# Designing a nanobody against a DUF2203 family protein

A glutamate on one of the target's helices sits among three side chains of the starting nanobody: a serine, a threonine and an isoleucine. The target is a DUF2203 family protein from Chloroflexota, possibly a single domain of it, and the site spans helices, strands and loops. All structures and outcomes here are model predictions, and experiments could show something different.

Target sequence: MMESDQFTLDEANALVPWLAETFRKLELVRQEYVTLQERISDLAKRSGSDDETAQLAASAELLARQIEEAVEDILDRGIIVRDVAIGLVDFPSQREGREVYLCWIGGEERIDFWHETNRGFSHRERL

Starting nanobody: EVQLVESGGGVVQPGGSLRLSCVASRIDFGARILAWYRQTPGNQRDWLATISTSGSTYYADSVKGRFTVSRDNAKNTVYLQMNSLRPEDTALYYCRDWIVGYWGQGTLVTVSS

The two are predicted to dock like this:
């Protein structure tokens, strides 16, 4: 019999400060990554130095790995990551004896919303 | 700007297999983290699988053991091998640049019972 990795509301809310800090740091790295990818694209258009493009690509890979590590930490706790760019996650949970998702998006101070497992952010309901 | 084009969708019987491809153009593919999502009408796009820059893979519980994501950096391509398909796998399948957030146009998979 497999154990369900489910959160109570209190357990999920206890992780919100950590999630908020994780996504705050991740957003800084993501912004640097996006800027770097735009610069790589611009250099490719100008037939610029292969060495500069290679150095920028290596830097982008390091940033991608930082993002991967942060996401792995979230996934290892049983939290579903829906959208890294806006910090949208779902916590597996129960409501009235059935499986639901507790829904959190970056910037929210606590978890106030849930939705059915076949629904998403746009159909979430207040707890 | 990244262009992502999915292909390989089609109609398959339950228990069958399909291999989806996503070709990325004009990007530093090796530094990109690629993911697969799927969507049915009226629902959110559900994350399925992610493949890291180093080739590490992560899967949603609903597809673990049945789907395999892989990449071929020389061809700027990420693949989704789908085995043991079920009717509930019927959906529009999307490839995504997971960090920047670009989406492909989608490829339809229909599992007909």

That glutamate is target E68. Numbering runs sequentially along each chain, without an antibody scheme. Each trial makes one change to the binder and is compared with the reference, the best design so far.

## 1. G30S

Relative to the reference, G30S is predicted to leave the association with the target essentially unchanged. G30, in CDR1, only grazes target E61, and serine makes no lasting contact. Elsewhere, binder N43 and W47 gain contacts with target H123 and I80, while binder I33 leaves target A64, to no net effect. The starting design remains the reference.

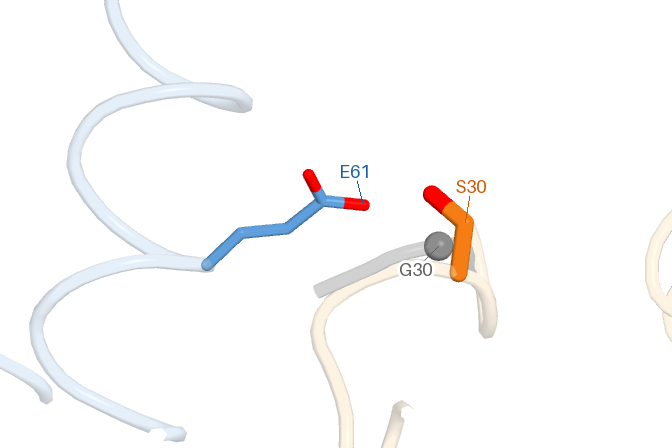
G30S beside target E61, with the old side chain in gray, the new one in orange and the target's residues in blue. The close-ups each come from a single predicted structure, whose polar contacts are dashed; the text counts only contacts that most of the models share.

## 2. I99M

By the model's reckoning, the I99M variant is a weaker binder than the reference. I99, in CDR3, makes a backbone hydrogen bond to target R30 and rests against target R30, Y33 and I67. Methionine keeps all this and also reaches target V84, but binder R32 loses its hydrogen bond to target Q37. That loss, or methionine's greater flexibility, may outweigh the added reach. I99 stays.

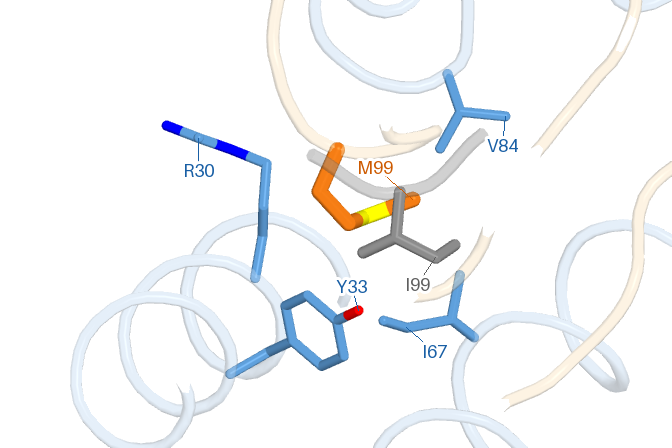
I99M with target R30, Y33, I67 and V84.

## 3. R32D

The predicted effect of R32D is detrimental. R32, in CDR1, lies along target Q37 and hydrogen-bonds to it, whereas the short, acidic aspartate finds no stable partner. The pose shifts, and despite some new packing, the backbone of binder A31 loses its bond to target Y33. Arginine's reach probably helps seat this loop, and R32 is kept.

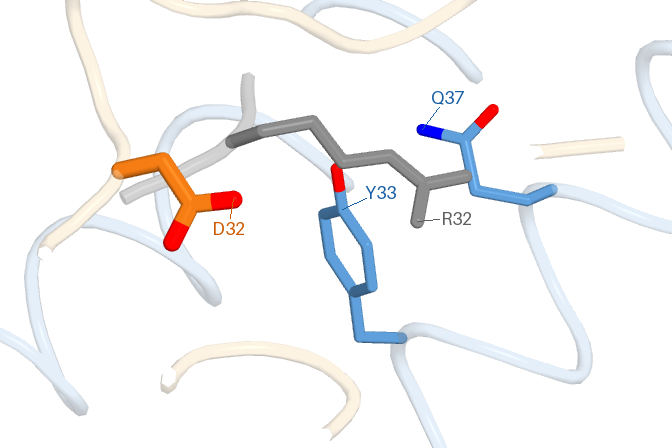
R32D with target Y33 and Q37.

## 4. S52D

With S52D in place, predicted binding falls. S52, in CDR2, sits against target E68. Aspartate keeps that contact but brings a negative charge close to the glutamate's own, so repulsion is the likely cost. The change is dropped.

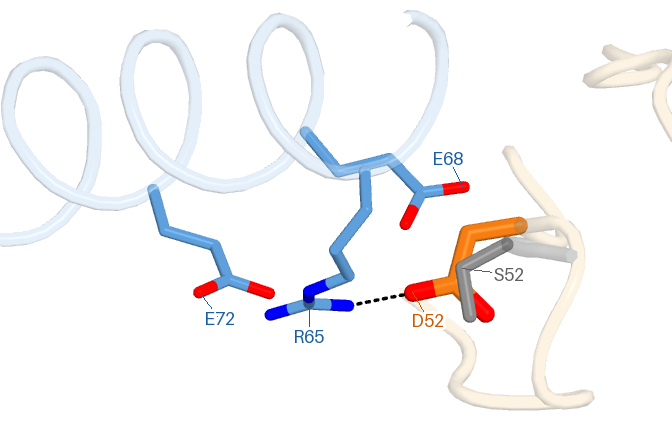
S52D with target R65, E68 and E72.

## 5. G30H

Relative to the reference, G30H is expected to give an equivalent binder. Histidine, like the glycine it replaces, only brushes target E61. This CDR1 position appears to have room for a ring but nothing to gain from it. G30 stays.

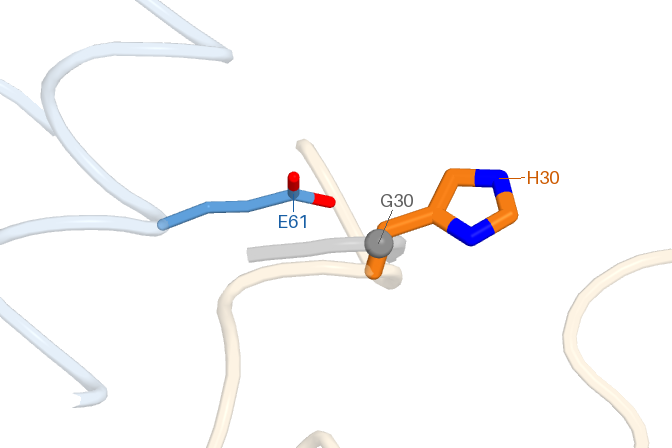
G30H beside target E61.

## 6. W98I

W98I is predicted to weaken the association greatly. W98, in CDR3, lies against target V71 and V84, spanning a helix and a loop. The isoleucine variant cannot be placed on the target with confidence, so its contacts are unknown. Isoleucine is also hydrophobic, but plausibly too small to cover the surface that the broad indole ring does. W98 is retained.

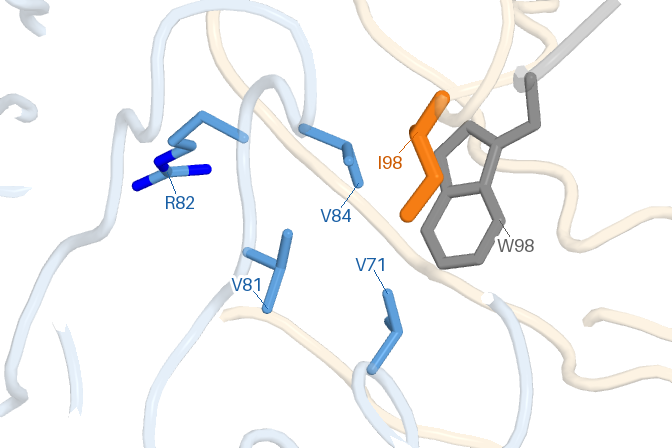
W98I with target V71, V81, R82 and V84.

## 7. V100S

By the model's reckoning, the V100S variant is a far stronger binder than the reference. V100, in CDR3, presses on target Y33, while serine only skims target R30, Y33 and V34. In the framework, binder N43 and D61 gain hydrogen bonds to target H123 and Y101, and binder W47 meets target R82. Packing on target A64, E72 and G120 is lost.

The local contacts do not explain so large a gain. One possibility is that a smaller, polar residue lets the whole nanobody settle more favorably. V100S is carried forward in the new reference.

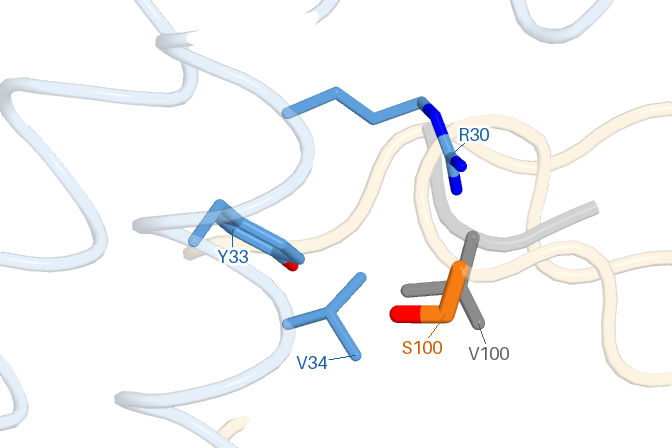
V100S with target R30, Y33 and V34.

## 8. W98Y

The computed verdict on W98Y is strongly detrimental. In the current reference, W98 of CDR3 covers target V81, D83 and V84. Tyrosine contacts target R82, D83 and V84 and trades packing on V81 for a hydrogen bond to its backbone. Binder N43 also loses its bond to target H123. Together with the isoleucine result, this suggests that tryptophan's size and shape matter beyond being hydrophobic or aromatic. W98 stays.

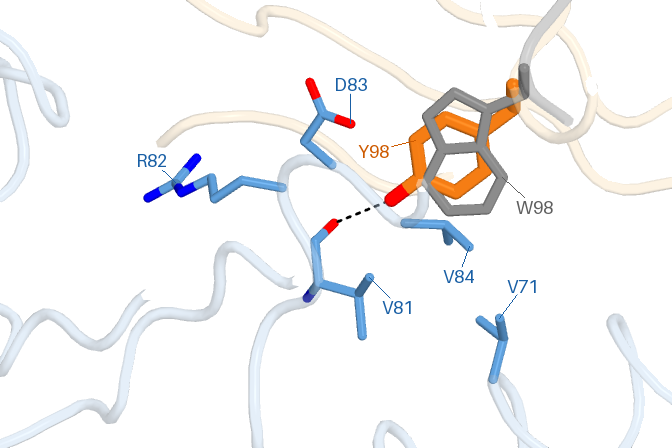
W98Y with target V71, V81, R82, D83 and V84.

## 9. S54A

With S54A in place, predicted binding stays level. Serine and alanine at this CDR2 position both lie at the fringe of target E68, so the hydroxyl seems dispensable. A new hydrogen bond from binder Y58 to target E72 brings no evident benefit. The reference is unchanged.

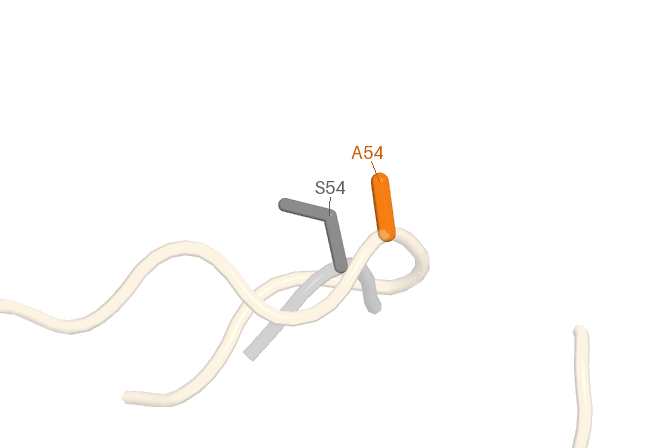
S54A, with no target residue close enough to be drawn.

## 10. T53V

Relative to the reference, T53V is predicted to make a much poorer binder. T53, in CDR2, touches target E68 and hydrogen-bonds to it through both backbone and side chain. Valine is similar in shape but has no hydroxyl, so it keeps only the backbone bond and packs against target E61 instead. The likely problem is a polar contact given up without adequate compensation. T53 is kept.

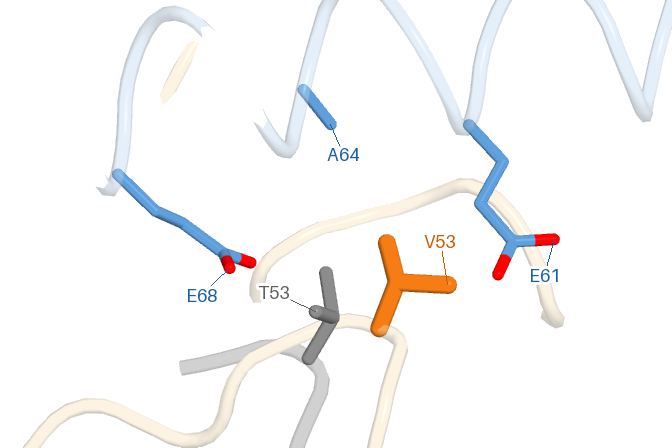
T53V with target E61, A64 and E68.

## 11. Y102N

Y102N is not predicted to alter the association appreciably. Y102, in CDR3, has only a glancing contact with target E38, and asparagine has no consistent contact at all. Binder N43 and W47 add packing on target H123 and I80 without changing the outcome. The position looks peripheral, and Y102 stays.

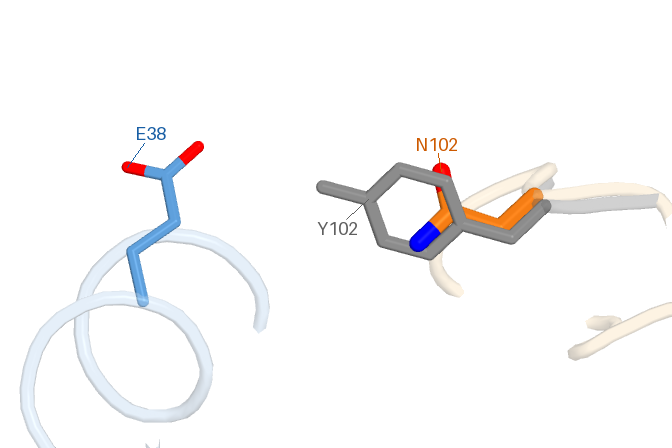
Y102N beside target E38.

## 12. G30S

By the model's reckoning, G30S, now made alongside S100, gives about as good a binder as the reference. Here G30 of CDR1 has no persistent contact, and serine forms a hydrogen bond to target E61. An exposed bond like this may do little more than replace bonds to water. The change is not adopted.

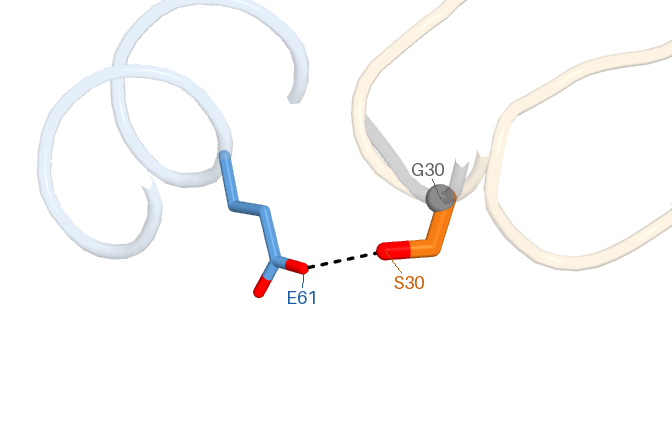
G30S beside target E61, in the design carrying S100.

## 13. A31T

A31T comes out as strongly detrimental in the prediction. A31, in CDR1, tucks against target A60 and E61 while its backbone bonds to target Y33. Threonine keeps that bond and adds one to target Q37, but loses the packing. Binder W98 also picks up contacts with target R82. In this reference, the branched side chain may be unable to sit where alanine does, and the new bonds do not compensate. A31 stays.

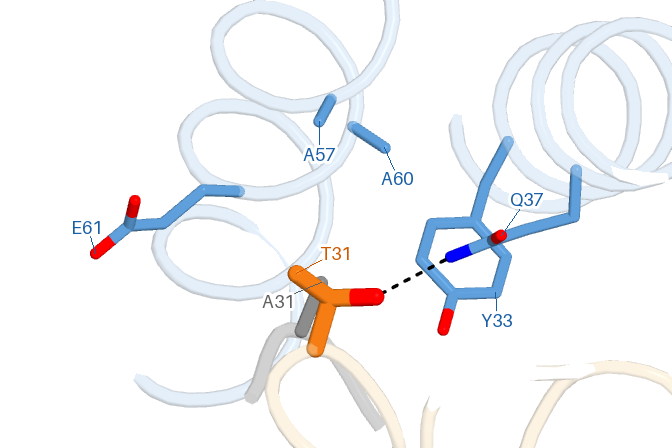
A31T with target Y33, Q37, A57, A60 and E61.

## 14. R96I

With R96I in place, predicted binding falls sharply. R96, in CDR3, forms a salt bridge with target D83, while the shorter, uncharged isoleucine makes no sustained contact. The pose shifts, separating binder A31 from target E61 and binder R32 from target Q37. The salt bridge therefore seems to help orient the whole nanobody. R96 is retained.

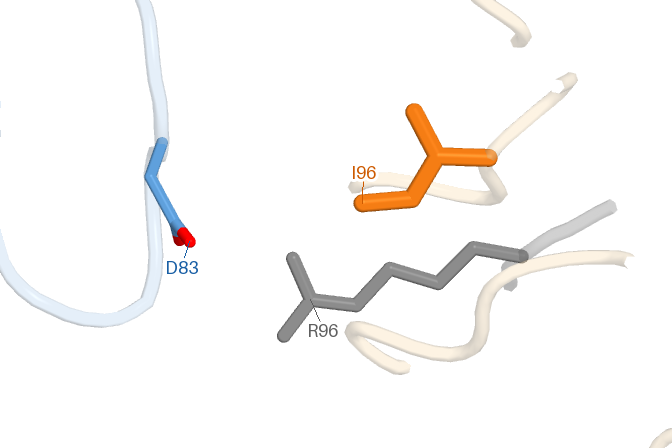
R96I beside target D83.

## 15. S52F

Relative to the reference, S52F is expected to make a better binder. Serine at this CDR2 position touches only target E68, whereas phenylalanine extends across target E68, V71 and E72. The ring probably covers the valine and the nonpolar stems of the glutamates, without the repulsion aspartate brings. Binder R26 also gains a hydrogen bond to target S41, and binder W47 meets target I80. S52F joins V100S in the new reference.

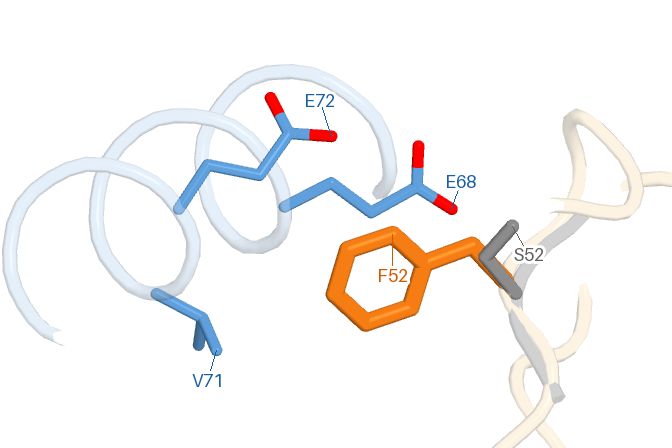
S52F with target E68, V71 and E72.

## 16. T53L

T53L is predicted to leave the association about where it is. Like valine, leucine at this CDR2 position keeps the backbone bond to target E68 and loses threonine's side-chain bond. However, it reaches target A64 and R65, binder S54 takes up hydrogen bonding to E68, and binder F52 extends to target L75. The binder R26 bond to target S41 disappears.

The hydroxyl thus seems replaceable when other contacts make up for it. Because valine was tried before F52 arrived, leucine's shape alone cannot be credited with the difference. T53 stays.

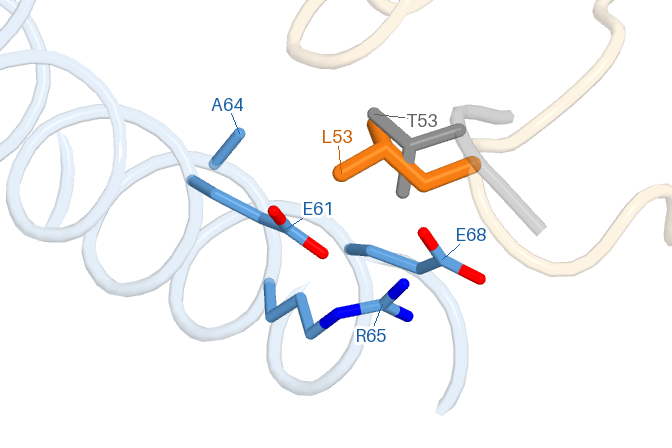
T53L with target E61, A64, R65 and E68.

## 17. R96Y

By the model's reckoning, the R96Y variant is a far weaker binder than the reference. Tyrosine at this CDR3 position hardly reaches target D83 and cannot replace the salt bridge. The pose shifts again: binder F52 and Y58 gain contacts with target L75 and E72, but CDR1 loses those of A31 with target Y33 and E61 and of R26 with target S41. Both uncharged replacements point to a need for positive charge, and R96 is kept.

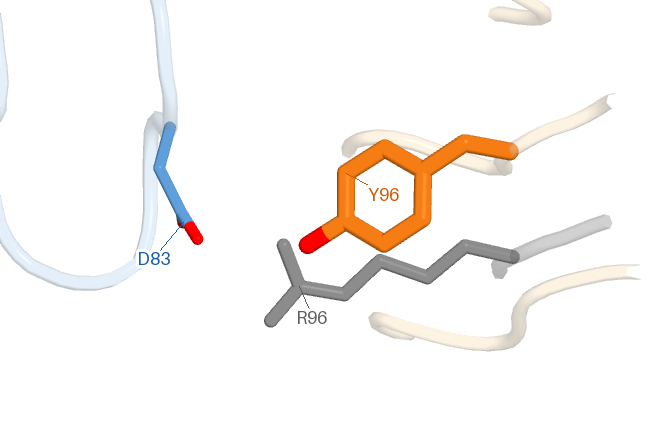
R96Y beside target D83.

## 18. A31T

In the design carrying F52, the predicted effect of A31T is inconsequential. This time threonine preserves alanine's packing on target A60 and E61 and its backbone bond to target Y33, while adding bonds to target Q37. Binder Y58 and I99 gain contacts with target E72 and V84, and binder R26 loses its bond to target S41. The contrast with trial 13 suggests that threonine is tolerated when the packing survives. The reference stands.

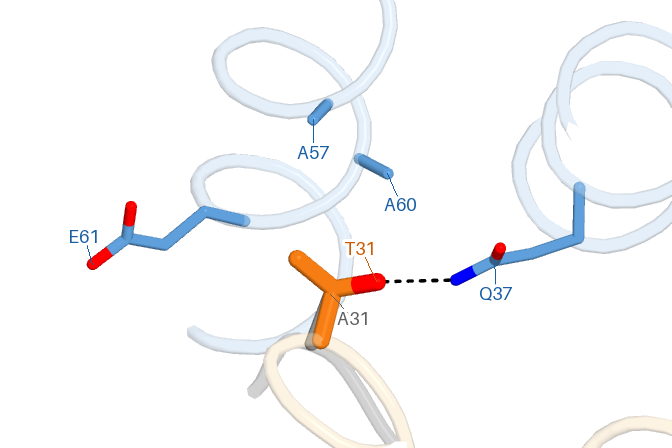
A31T with target Q37, A57, A60 and E61, in the design carrying F52.

## The resulting design

The best design overall carries V100S and S52F. It is predicted to bind far better than the start, and its interface is modelled with confidence.

Final nanobody: EVQLVESGGGVVQPGGSLRLSCVASRIDFGARILAWYRQTPGNQRDWLATIFTSGSTYYADSVKGRFTVSRDNAKNTVYLQMNSLRPEDTALYYCRDWISGYWGQGTLVTVSS

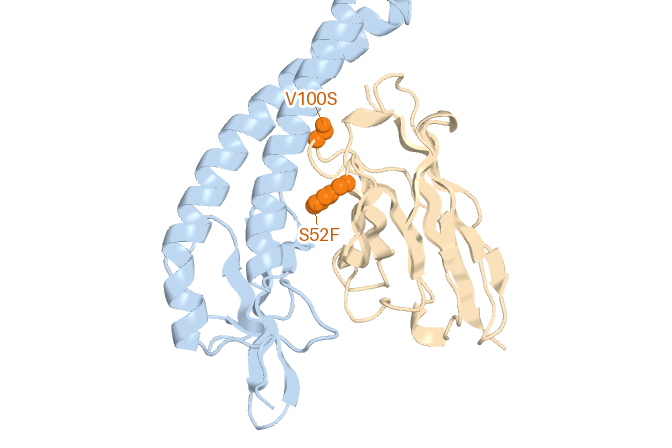
The final complex, with the target in pale blue, the binder in pale orange and the side chains that differ from the start as orange spheres.

## What this target wants from a binder

The predictions favor a CDR3 with arginine at 96 to pair with target D83 and tryptophan at 98 to cover target V71, V81 and V84. Every replacement tried at either position carries a large predicted cost. Isoleucine is preferred to methionine at 99, against target R30, Y33 and I67. At 100, small, polar serine is strongly preferred to valine, although the reason is uncertain.

In CDR2, they favor phenylalanine at 52 across target E68, V71 and E72, and disfavor an acid there. Position 53 should hold E68 through its backbone, with threonine's side-chain bond or compensating contacts in support. Leucine is tolerated there alongside F52, whereas valine fares badly alongside S52.

In CDR1, they favor arginine over aspartate at 32, facing target Q37, and a residue at 31 that stays packed against target A60 and E61, with alanine the safer choice. Binder positions 30, 54 and 102 appear indifferent to the changes tried. Framework residues Y37, Q44, W47 and D61 also touch the target in the final model but remain untested. Above all, the predictions argue against giving up the salt bridge or established packing, since an extra hydrogen bond does not reliably repay such a loss.